# Designing an antibody Fv against a STAS domain-containing protein

Target, a STAS domain-containing protein from Gammaproteobacteria: MSGARIVKRQQDELRVEGDLVFETVGPLLSEGVSLFGGGSRITIDLAGVGAIDSAGVALLLEWLSRARERGCSIAFRDVPDALWRIARLSNLDSLLPVAD

Starting Fv, numbered sequentially along each chain: VH: EVQLQESGPSLVKPSQTLSLTCSVTGDSNTNVRSSWIRKFPGNKLEYMGYIFSVDNINYHPSLKSRISITRDTSKNQYYLQLNSVTTEDTATYYCARGQLRYWGQGTSVTVSS VL: DIVLTQSPATLSVTPGDSVSLSCRASQSVDMFLHWYQQKSHESPRLLIKYASYLRSGIPSRFSGSGSGTDFTLSINSVETEDFGMYFCQQSESDPKTFGGGTKLEIK

The two are predicted to dock like this:
Amino acid sequence: MSGARIVKRQQDELRVEGDLVFETVGPLLSEGVSLFGGGSRITIDLAGVGAIDSAGVALLLEWLSRARERGCSIAFRDVPDALWRIARLSNLDSLLPVAD
Amino acid sequence: EVQLQESGPSLVKPSQTLSLTCSVTGDSNTNVRSSWIRKFPGNKLEYMGYIFSVDNINYHPSLKSRISITRDTSKNQYYLQLNSVTTEDTATYYCARGQLRYWGQGTSVTVSS
Amino acid sequence: DIVLTQSPATLSVTPGDSVSLSCRASQSVDMFLHWYQQKSHESPRLLIKYASYLRSGIPSRFSGSGSGTDFTLSINSVETEDFGMYFCQQSESDPKTFGGGTKLEIK
């Protein structure tokens, strides 16, 4: 079972690497939130994401909620097609801000 | 900023193997979807396949028996190998990454005796 | 394989005209349709992802619409830098496929 991690590439850019599935998303929630600073604009690059399930979509939505609480603007780059399919099935695709 | 550059021969004889390299700068060559696309004379584009990881590779069905896409993370490069080429493989070859967000400049390959 | 049919094959216009380029899929691709521009002697450039999401840095005169089988790329007030080839591409199912292209040329 491959792990997932967050790699800080620049002050305002994070990359997620690995699978975003039920088994991997738990630790990522607080790790990501710890990087959300007030007044900042952060791009979260998803190009390194492999497999995704509904827990992965839930993680992204929770990150959006936590970023709003902290006055942090986040947007996603290179969103995988699989994530869009899951989001579309639940009518959640319009909630994902894109930085492409 | 991410930059991609194709390199390899411009002329290959029929029945030989075409080998191309994509060199990546401005990003690591770790698990990111890394693709090869070609453009035939007449402006027809074909998505040849991608590598995400050693266990996550996808090839166009018409090429599956003779294509290989591989990666060398230590060199920040990935590769196309196309076996048993014919004149119908004459095209401009592009490497691309990030679900086709970043493209190389293209390299022209002619298959001719 | 999903076939993408682009029309017209060639579109001759004067700078300042507004144009629409069509892409029709042989079966539904939902929103998984993307648009690229390729100018002479250049690589393809992503313009629009997922039918309507304009890439950062692309001029707002470009827009995309459609879902399912019928898609449109629109350019309001064509500029001289816009001439070139336009391709649609689907990612709904493998193999991923491109349309045959529309050449936008000066009249």
């Amino acid at each position: 079972m491959s792990g997932a991690r967050i790699v800080k590439r620049q002050q305002d850019e994070l990359r997620v690497e690995g699978d975003l599935v039920f088994e991997t998303v738990g630790p990522l929630l607080s790790e990501g939130v710890s990087l959300f600073g007030g007044g900042s604009r952060i791009t979260i690059d998803l190009a390194g994401v492999g497999a995704i399930d509904s827990a992965g979509v839930a993680l992204l939505l929770e990150w959006l909620s936590r970023a709003r609480e902290r006055g942090c603007s986040i947007a996603f780059r290179d969103v995988p097609d699989a994530l869009w399919r899951i989001a579309r099935l639940s009518n959640l695709d319009s909630l994902l801000p894109v930085a492409d | 900023e991410v930059q991609l550059q194709e390199s390899g021969p411009s002329l290959v004889k029929p029945s030989q193997t075409l080998s191309l390299t994509c060199s990546v700068t401005g990003d690591s060559n770790t698990n990111v979807r890394s693709s090869w696309i070609r453009k035939f004379p007449g402006n027809k584009l074909e998505y040849m396949g991608y590598i995400f990881s050693v266990d996550n590779i996808n090839y166009h069905p018409s090429l599956k028996s003779r294509i290989s896409i591989t990666r060398d993370t230590s060199k920040n490069q990935y590769y196309l190998q196309l076996n048993s080429v014919t004149t119908e493989d004459t095209a401009t070859y592009y490497c691309a990454r990030g679900q086709l967000r970043y493209w190389g400049q293209g390299t022209s390959v002619t298959v001719s005796s | 394989d999903i076939v993408l049919t682009q029309s017209p094959a060639t579109l001759s216009v004067t700078p300042g005209d507004s144009v629409s380029l069509s892409c029709r899929a042989s079966q539904s691709v939902d929103m998984f349709l993307h648009w690229y521009q390729q100018k002479s002697h250049e690589s393809p450039r992503l313009l629009i992802k997922y039918a309507s999401y304009l890439r950062s840095g692309i001029p707002s005169r470009f827009s995309g619409s459609g879902s399912g089988t019928d898609f449109t790329l629109s350019i309001n007030s064509v500029e001289t830098e816009d001439f070139g080839m336009y391709f649609c591409q689907q990612s709904e199912s493998d193999p991923k496929t491109f349309g045959g292209g529309t050449k936008l040329e000066i009249k």

All structures and outcomes here are computed predictions, not measurements.

## Step 1

Problem: What does heavy-chain G98K do in CDR-H3?

Solution: Predicted binding is about the same, so the starting design remains the incumbent. Glycine only grazes target D78. Lysine packs against target A47 and D78 and forms salt bridges with D45 and D78, but its charge lies near R15, perhaps cancelling the benefit.

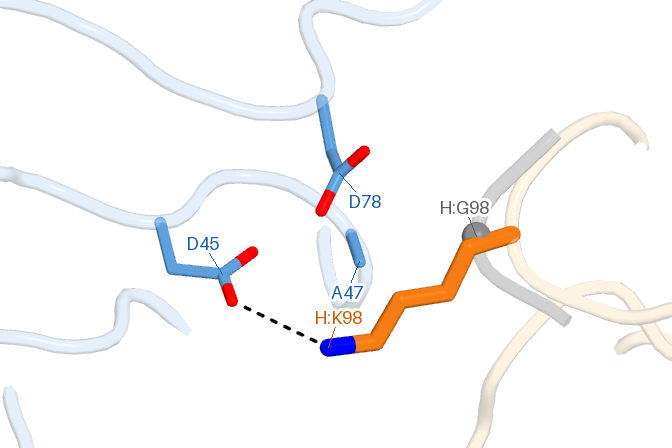
Heavy-chain G98K beside target D45, A47 and D78, with the old side chain gray, the new one orange and target residues blue. These views use one predicted model apiece and draw its polar contacts as dashes; the description keeps to bonds found in a majority of the models.

## Step 2

Problem: How does heavy-chain D27W with light-chain F32Y fare?

Solution: The modelled interface deteriorates sharply, and no reliable pose emerges. Tryptophan cannot reproduce the aspartate's salt bridges to target R9 and R15, while tyrosine adds a hydroxyl where phenylalanine meets target D81, W84 and R85. Either could be responsible.

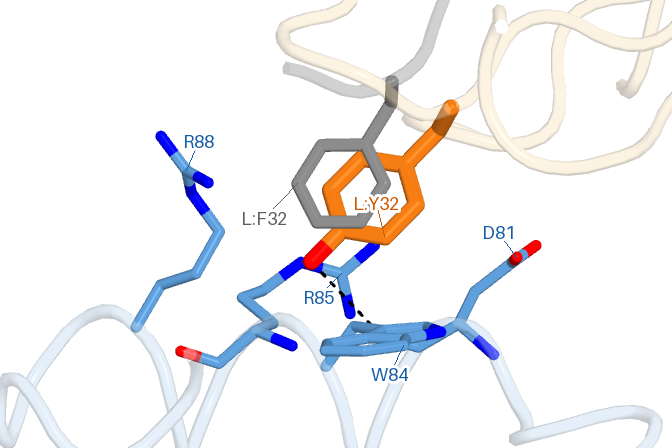
Light-chain F32Y with target D81, W84, R85 and R88.

## Step 3

Problem: What follows from heavy-chain R101W in CDR-H3?

Solution: Predicted affinity falls steeply, leaving the binding mode uncertain. Arginine pairs with target D100 despite lying near positive R77. A bulky, neutral ring probably fails by giving up that attraction or crowding the site.

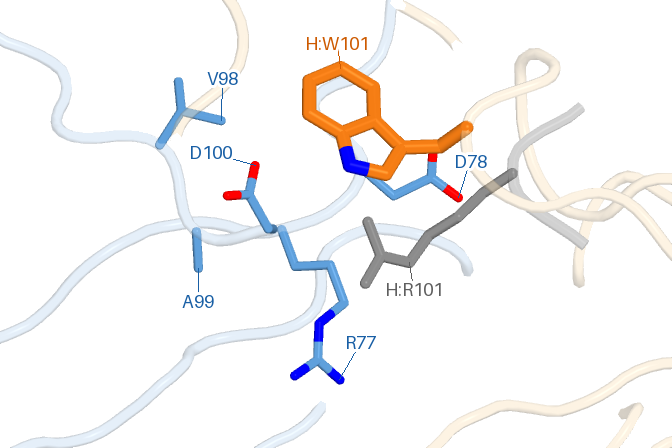
Heavy-chain R101W near target R77, D78 and D100.

## Step 4

Problem: What about heavy-chain T30P with light-chain S91H?

Solution: The pair scores far below the incumbent and cannot be placed with confidence. Threonine only brushes target E17, but serine hydrogen-bonds to target D81 and, through its backbone, R85. Histidine may not fit there, or proline may distort CDR-H1.

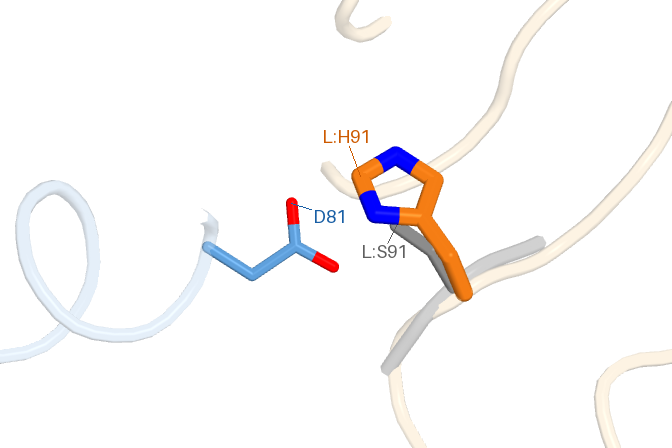
Light-chain S91H beside target D81.

## Step 5

Problem: How do heavy-chain S28G and light-chain F32L affect the complex?

Solution: Predicted binding is weaker. Glycine loses a marginal contact with target R15. Leucine still touches target D81 but loses phenylalanine's packing against helical W84 and R85, the likelier cause, though the mutations are not separated.

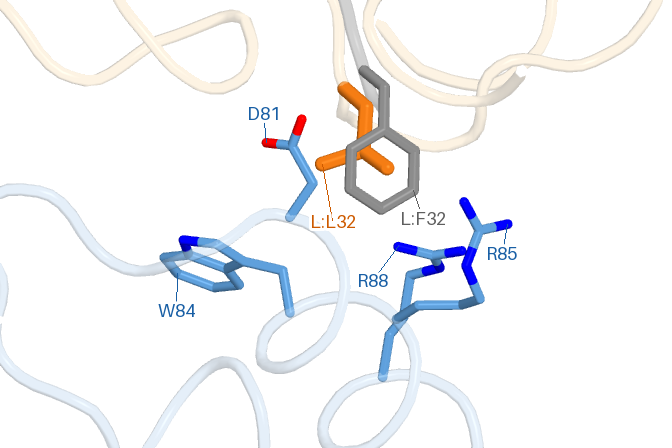
Light-chain F32L with target D81, W84, R85 and R88.

## Step 6

Problem: What happens with light-chain Y50V/S56Y in CDR-L2?

Solution: The modelled interface scores about level, and the incumbent stays. Valine keeps the packing on target W84 but drops hydrogen bonds to D81, W84 and the V79 backbone. The new tyrosine, like serine, engages target D100 through packing and its backbone. The contacts do not explain why the lost bonds cost so little.

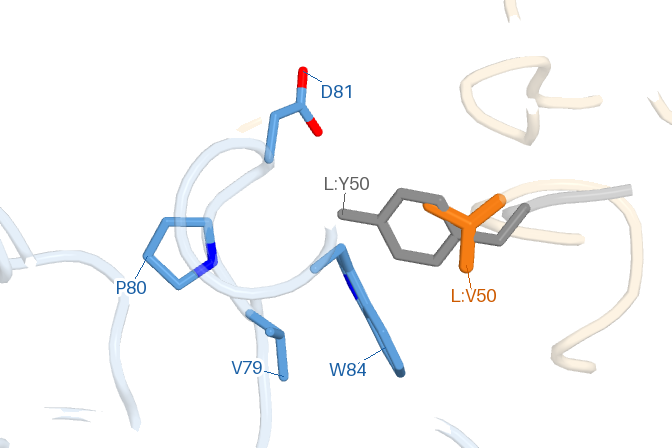
Light-chain Y50V with target V79, P80, D81 and W84.

## Step 7

Problem: What does heavy-chain N29Y/T30D do in CDR-H1?

Solution: The modelled interface improves, and this becomes the incumbent. Where asparagine has no lasting contact, tyrosine lies against target R15, E17, A47 and G48 and hydrogen-bonds to D45. Aspartate adds a salt bridge to target R5, though it sits near negative E17. Both the packing and the charge may contribute.

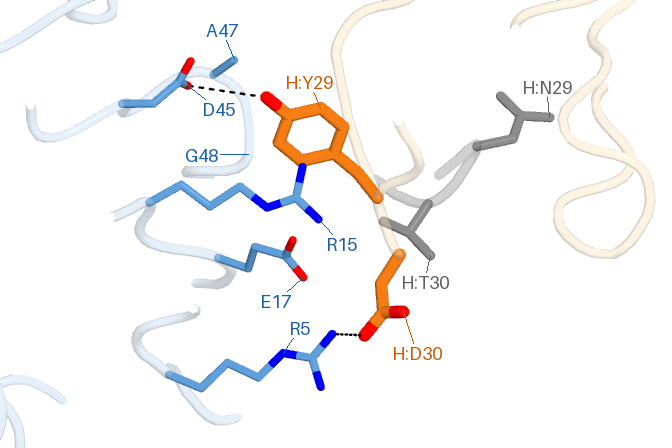
Heavy-chain N29Y/T30D, with the old binder laid onto the new pose, near target R5, R15, E17, D45, A47 and G48.

## Step 8

Problem: Where does heavy-chain Y29R/Q99R lead?

Solution: The design is predicted to bind much worse, with no dependable pose. It replaces both the newly packed ring and a glutamine that hydrogen-bonds to target D78 and the V79 and D81 backbone. Repulsion from target R15 or disruption of those bonds could explain it.

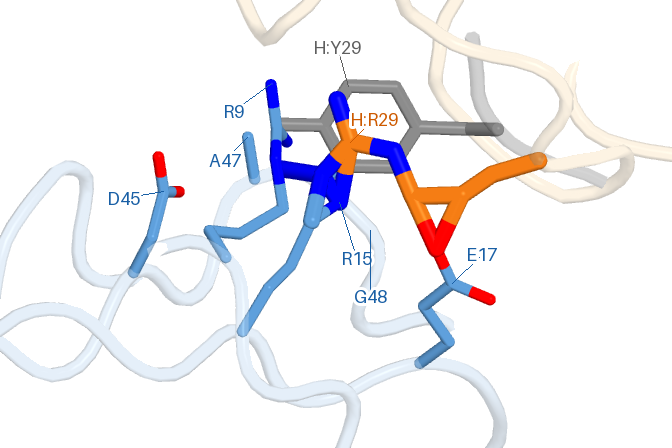
Heavy-chain Y29R near target R9, R15, E17, D45, A47 and G48.

## Step 9

Problem: What is the effect of light-chain Y53W/S91P?

Solution: Predicted affinity drops sharply, and the pose is unresolved. Tryptophan enlarges a ring resting on target V98. Proline removes the hydroxyl and constrains the backbone where serine bonds to target D81 and R85. As in step 4, replacing serine is suspect but not isolated.

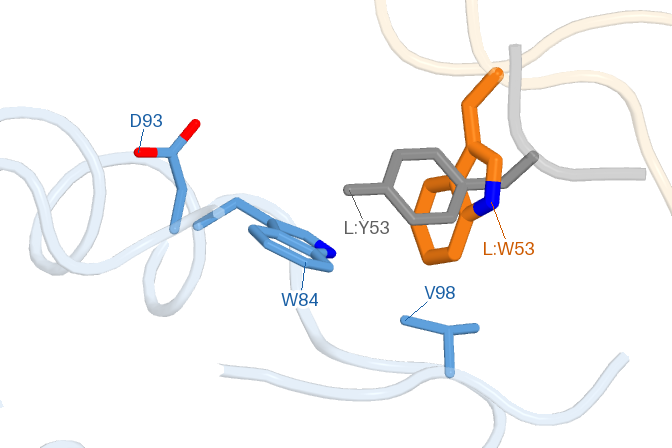
Light-chain Y53W near target W84, D93 and V98.

## Step 10

Problem: How does heavy-chain D27N/D30N compare?

Solution: It scores below the incumbent. Salt bridges to target R5, R9 and R15 give way to glancing contacts with R5 and R9. Because asparagine keeps roughly aspartate's shape, the result suggests that CDR-H1 benefits from negative charge.

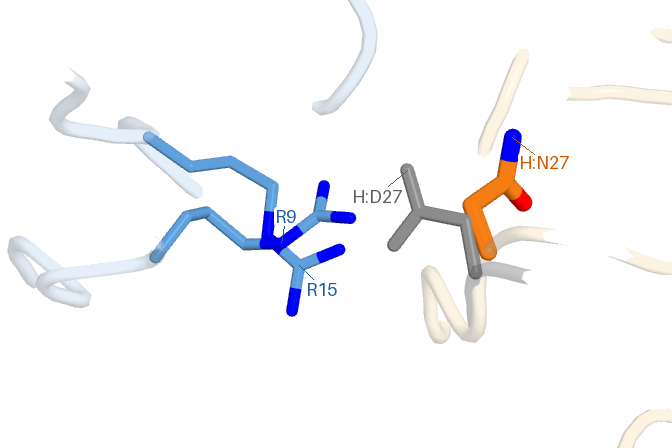
Heavy-chain D27N with target R9 and R15.

## Step 11

Problem: What comes of heavy-chain F52I/Q99K?

Solution: Predicted binding is far weaker, without a trustworthy pose. Isoleucine lacks the flat CDR-H2 ring that covers the target's G48–V49–G50 loop. Lysine, unlike glutamine, cannot accept hydrogen bonds with its side chain, which may matter along the target's V79 and D81 backbone. Their effects cannot be separated.

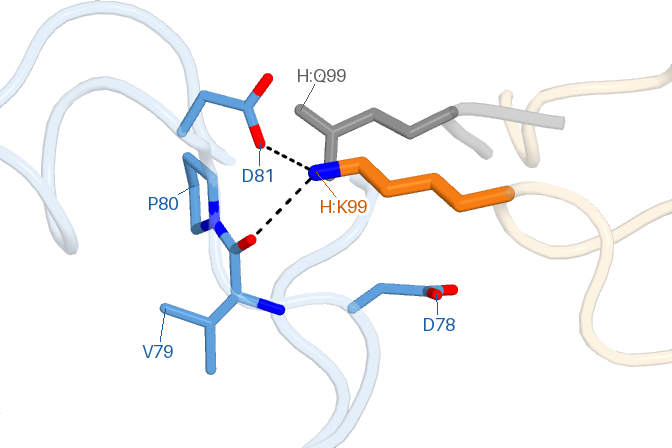
Heavy-chain Q99K with target D78, V79, P80 and D81.

## Step 12

Problem: What does heavy-chain G98T bring?

Solution: Predicted affinity rises, giving a new incumbent. Threonine packs on target D78, which glycine hardly reaches. Heavy-chain R33 also gains hydrogen bonds to the target's V49 and G50 backbone, and heavy-chain Q99 packs on target P80. A compact side chain may settle the loop without bringing lysine's charge near target R15.

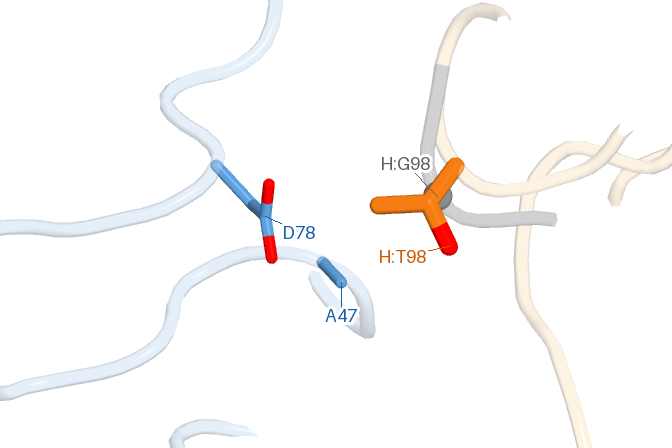
Heavy-chain G98T beside target A47 and D78.

## Step 13

Problem: How does heavy-chain N31Y with light-chain S52N perform?

Solution: Predicted binding hardly changes, and neither mutation is kept. The tyrosine turns a faint contact with target G48 into packing and bonds to R15 through its backbone. However, heavy-chain Y29 trades target D45, A47 and G48 for R9, so contacts seem merely redistributed. Light-chain position 52 makes no stable contact either way.

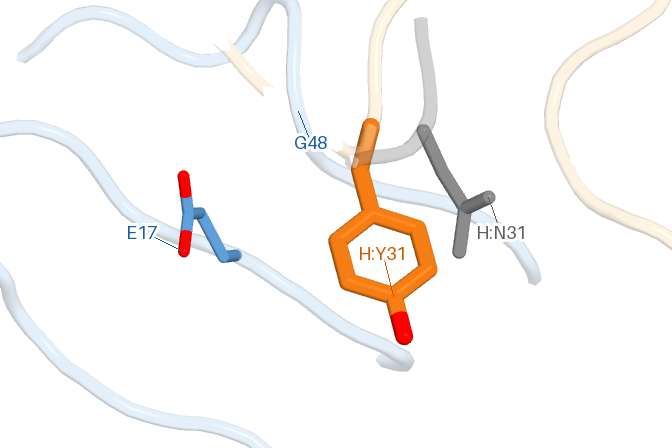
Heavy-chain N31Y near target E17 and G48.

## Step 14

Problem: What results from heavy-chain R101K with light-chain M31F?

Solution: The pair scores above the incumbent and replaces it. Lysine preserves arginine's salt bridges to target D78 and D100, though it lies near R77. Phenylalanine, like methionine, packs on target W84 and R88. Its rigid ring might fit better, but such similar contacts do not explain the gain.

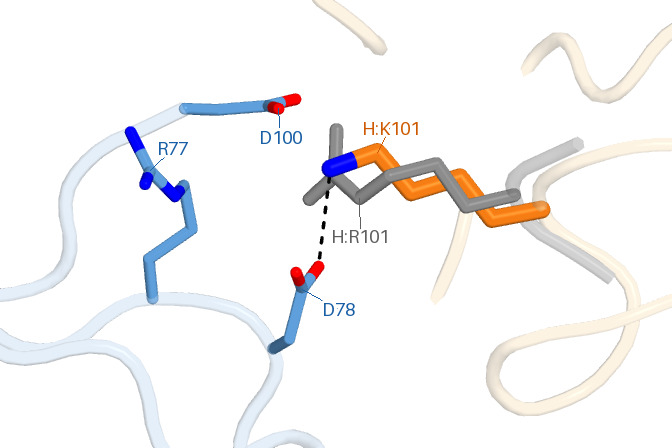
Heavy-chain R101K with target R77, D78 and D100.

## Step 15

Problem: What does light-chain D30R do in CDR-L1?

Solution: The modelled interface deteriorates. Arginine still packs on target R88 but loses aspartate's salt bridge to it and brings positive charge near R85. Heavy-chain K101 also loses its bridge to target D100. The arginine-rich helix appears to prefer an acidic partner.

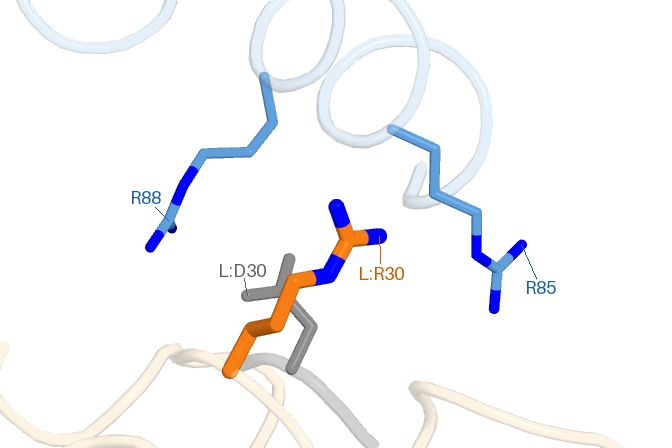
Light-chain D30R with target R85 and R88.

## Step 16

Problem: How does heavy-chain F52R with light-chain K96R fare?

Solution: The design is predicted to bind far worse. Heavy-chain R52 forms a salt bridge with target D19, bonds to the G48 backbone and still packs on V49 and G50, but heavy-chain R33 loses its hydrogen bonds to that loop. Light-chain R96 pairs with target D81, near positive R85. New salt bridges evidently do not guarantee a better prediction.

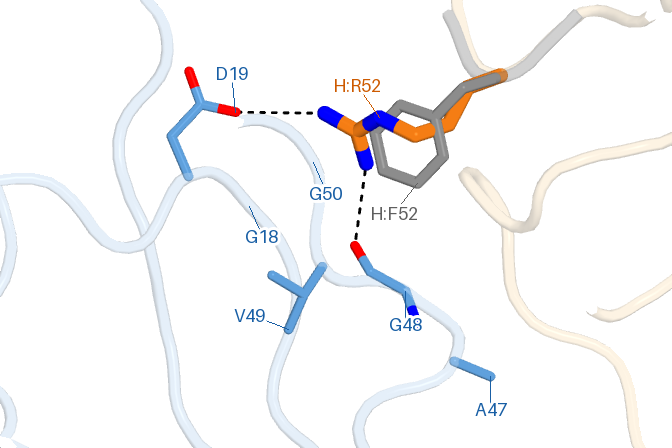
Heavy-chain F52R near target D19, G48, V49 and G50.

## Step 17

Problem: What does light-chain K96R do alone?

Solution: Predicted affinity is essentially unchanged, so the incumbent stands. Lysine scarcely reaches target D81, whereas arginine forms a salt bridge, possibly offset by repulsion from R85. This points to heavy-chain F52R as the main cause of the loss in step 16.

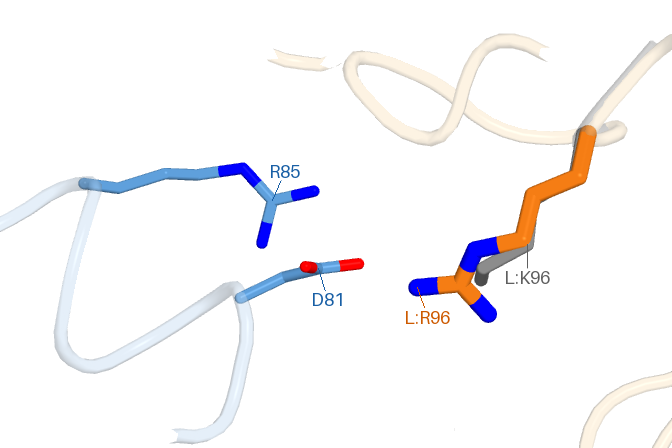
Light-chain K96R with target D81 and R85.

## Step 18

Problem: What about heavy-chain T98V with light-chain S56T?

Solution: The pair scores about level with the incumbent and is not adopted. Valine keeps the packing on target D78 and adds A47, while the light-chain threonine gains a further hydrogen bond to target D100. Valine's tolerance suggests that shape matters more than a hydroxyl at heavy-chain position 98.

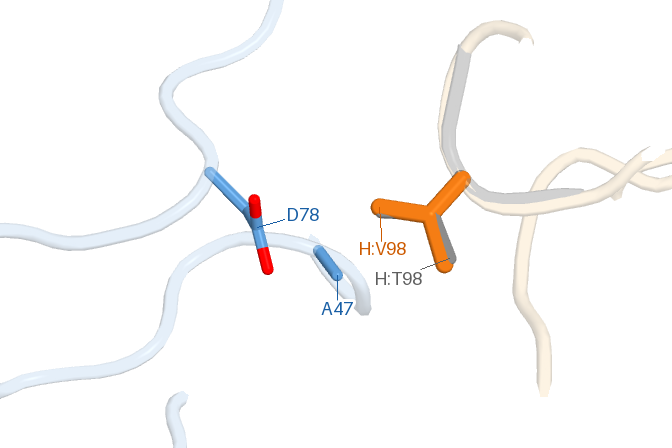
Heavy-chain T98V beside target A47 and D78.

## The resulting design

The best design comes from step 14 and carries heavy-chain N29Y/T30D/G98T/R101K and light-chain M31F. It has a confidently modelled interface and is predicted to bind far better than the start.

Its sequence: VH: EVQLQESGPSLVKPSQTLSLTCSVTGDSYDNVRSSWIRKFPGNKLEYMGYIFSVDNINYHPSLKSRISITRDTSKNQYYLQLNSVTTEDTATYYCARTQLKYWGQGTSVTVSS VL: DIVLTQSPATLSVTPGDSVSLSCRASQSVDFFLHWYQQKSHESPRLLIKYASYLRSGIPSRFSGSGSGTDFTLSINSVETEDFGMYFCQQSESDPKTFGGGTKLEIK

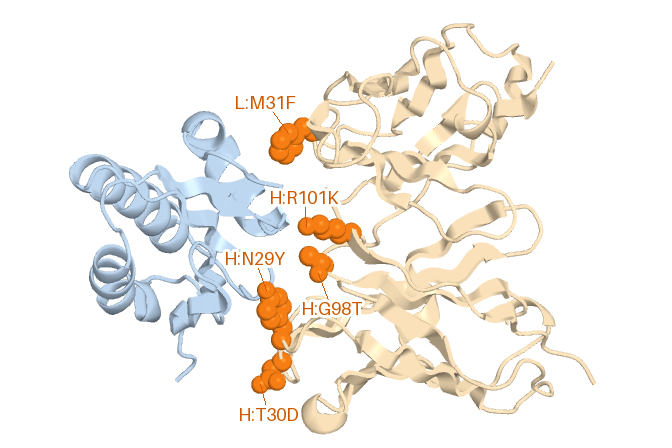
The whole final complex, with the target pale blue, the binder pale orange and side chains that differ from the start as orange spheres.

## What this target wants

Along the target's strands and loops, the predictions favor aromatic heavy-chain residues: Y29 against target R15 and A47, and F52 over G48–G50, where heavy-chain R33 bonds to the backbone. They also favor acidic heavy-chain positions 27 and 30, although their salt bridges are not steady features of the final model.

Around target D78–D81 and D100, they favor a compact, branched residue at heavy-chain 98, glutamine at 99 and a positive charge at 101. At the helix bearing target W84, R85 and R88, they favor acidic light-chain D30, aromatic F31 and F32, and small, polar S91.

The clearest mutations to avoid are heavy-chain R101W and F52R and light-chain D30R. Replacing heavy-chain Q99 or light-chain F32 or S91 also looks risky, although that evidence comes only from paired mutations.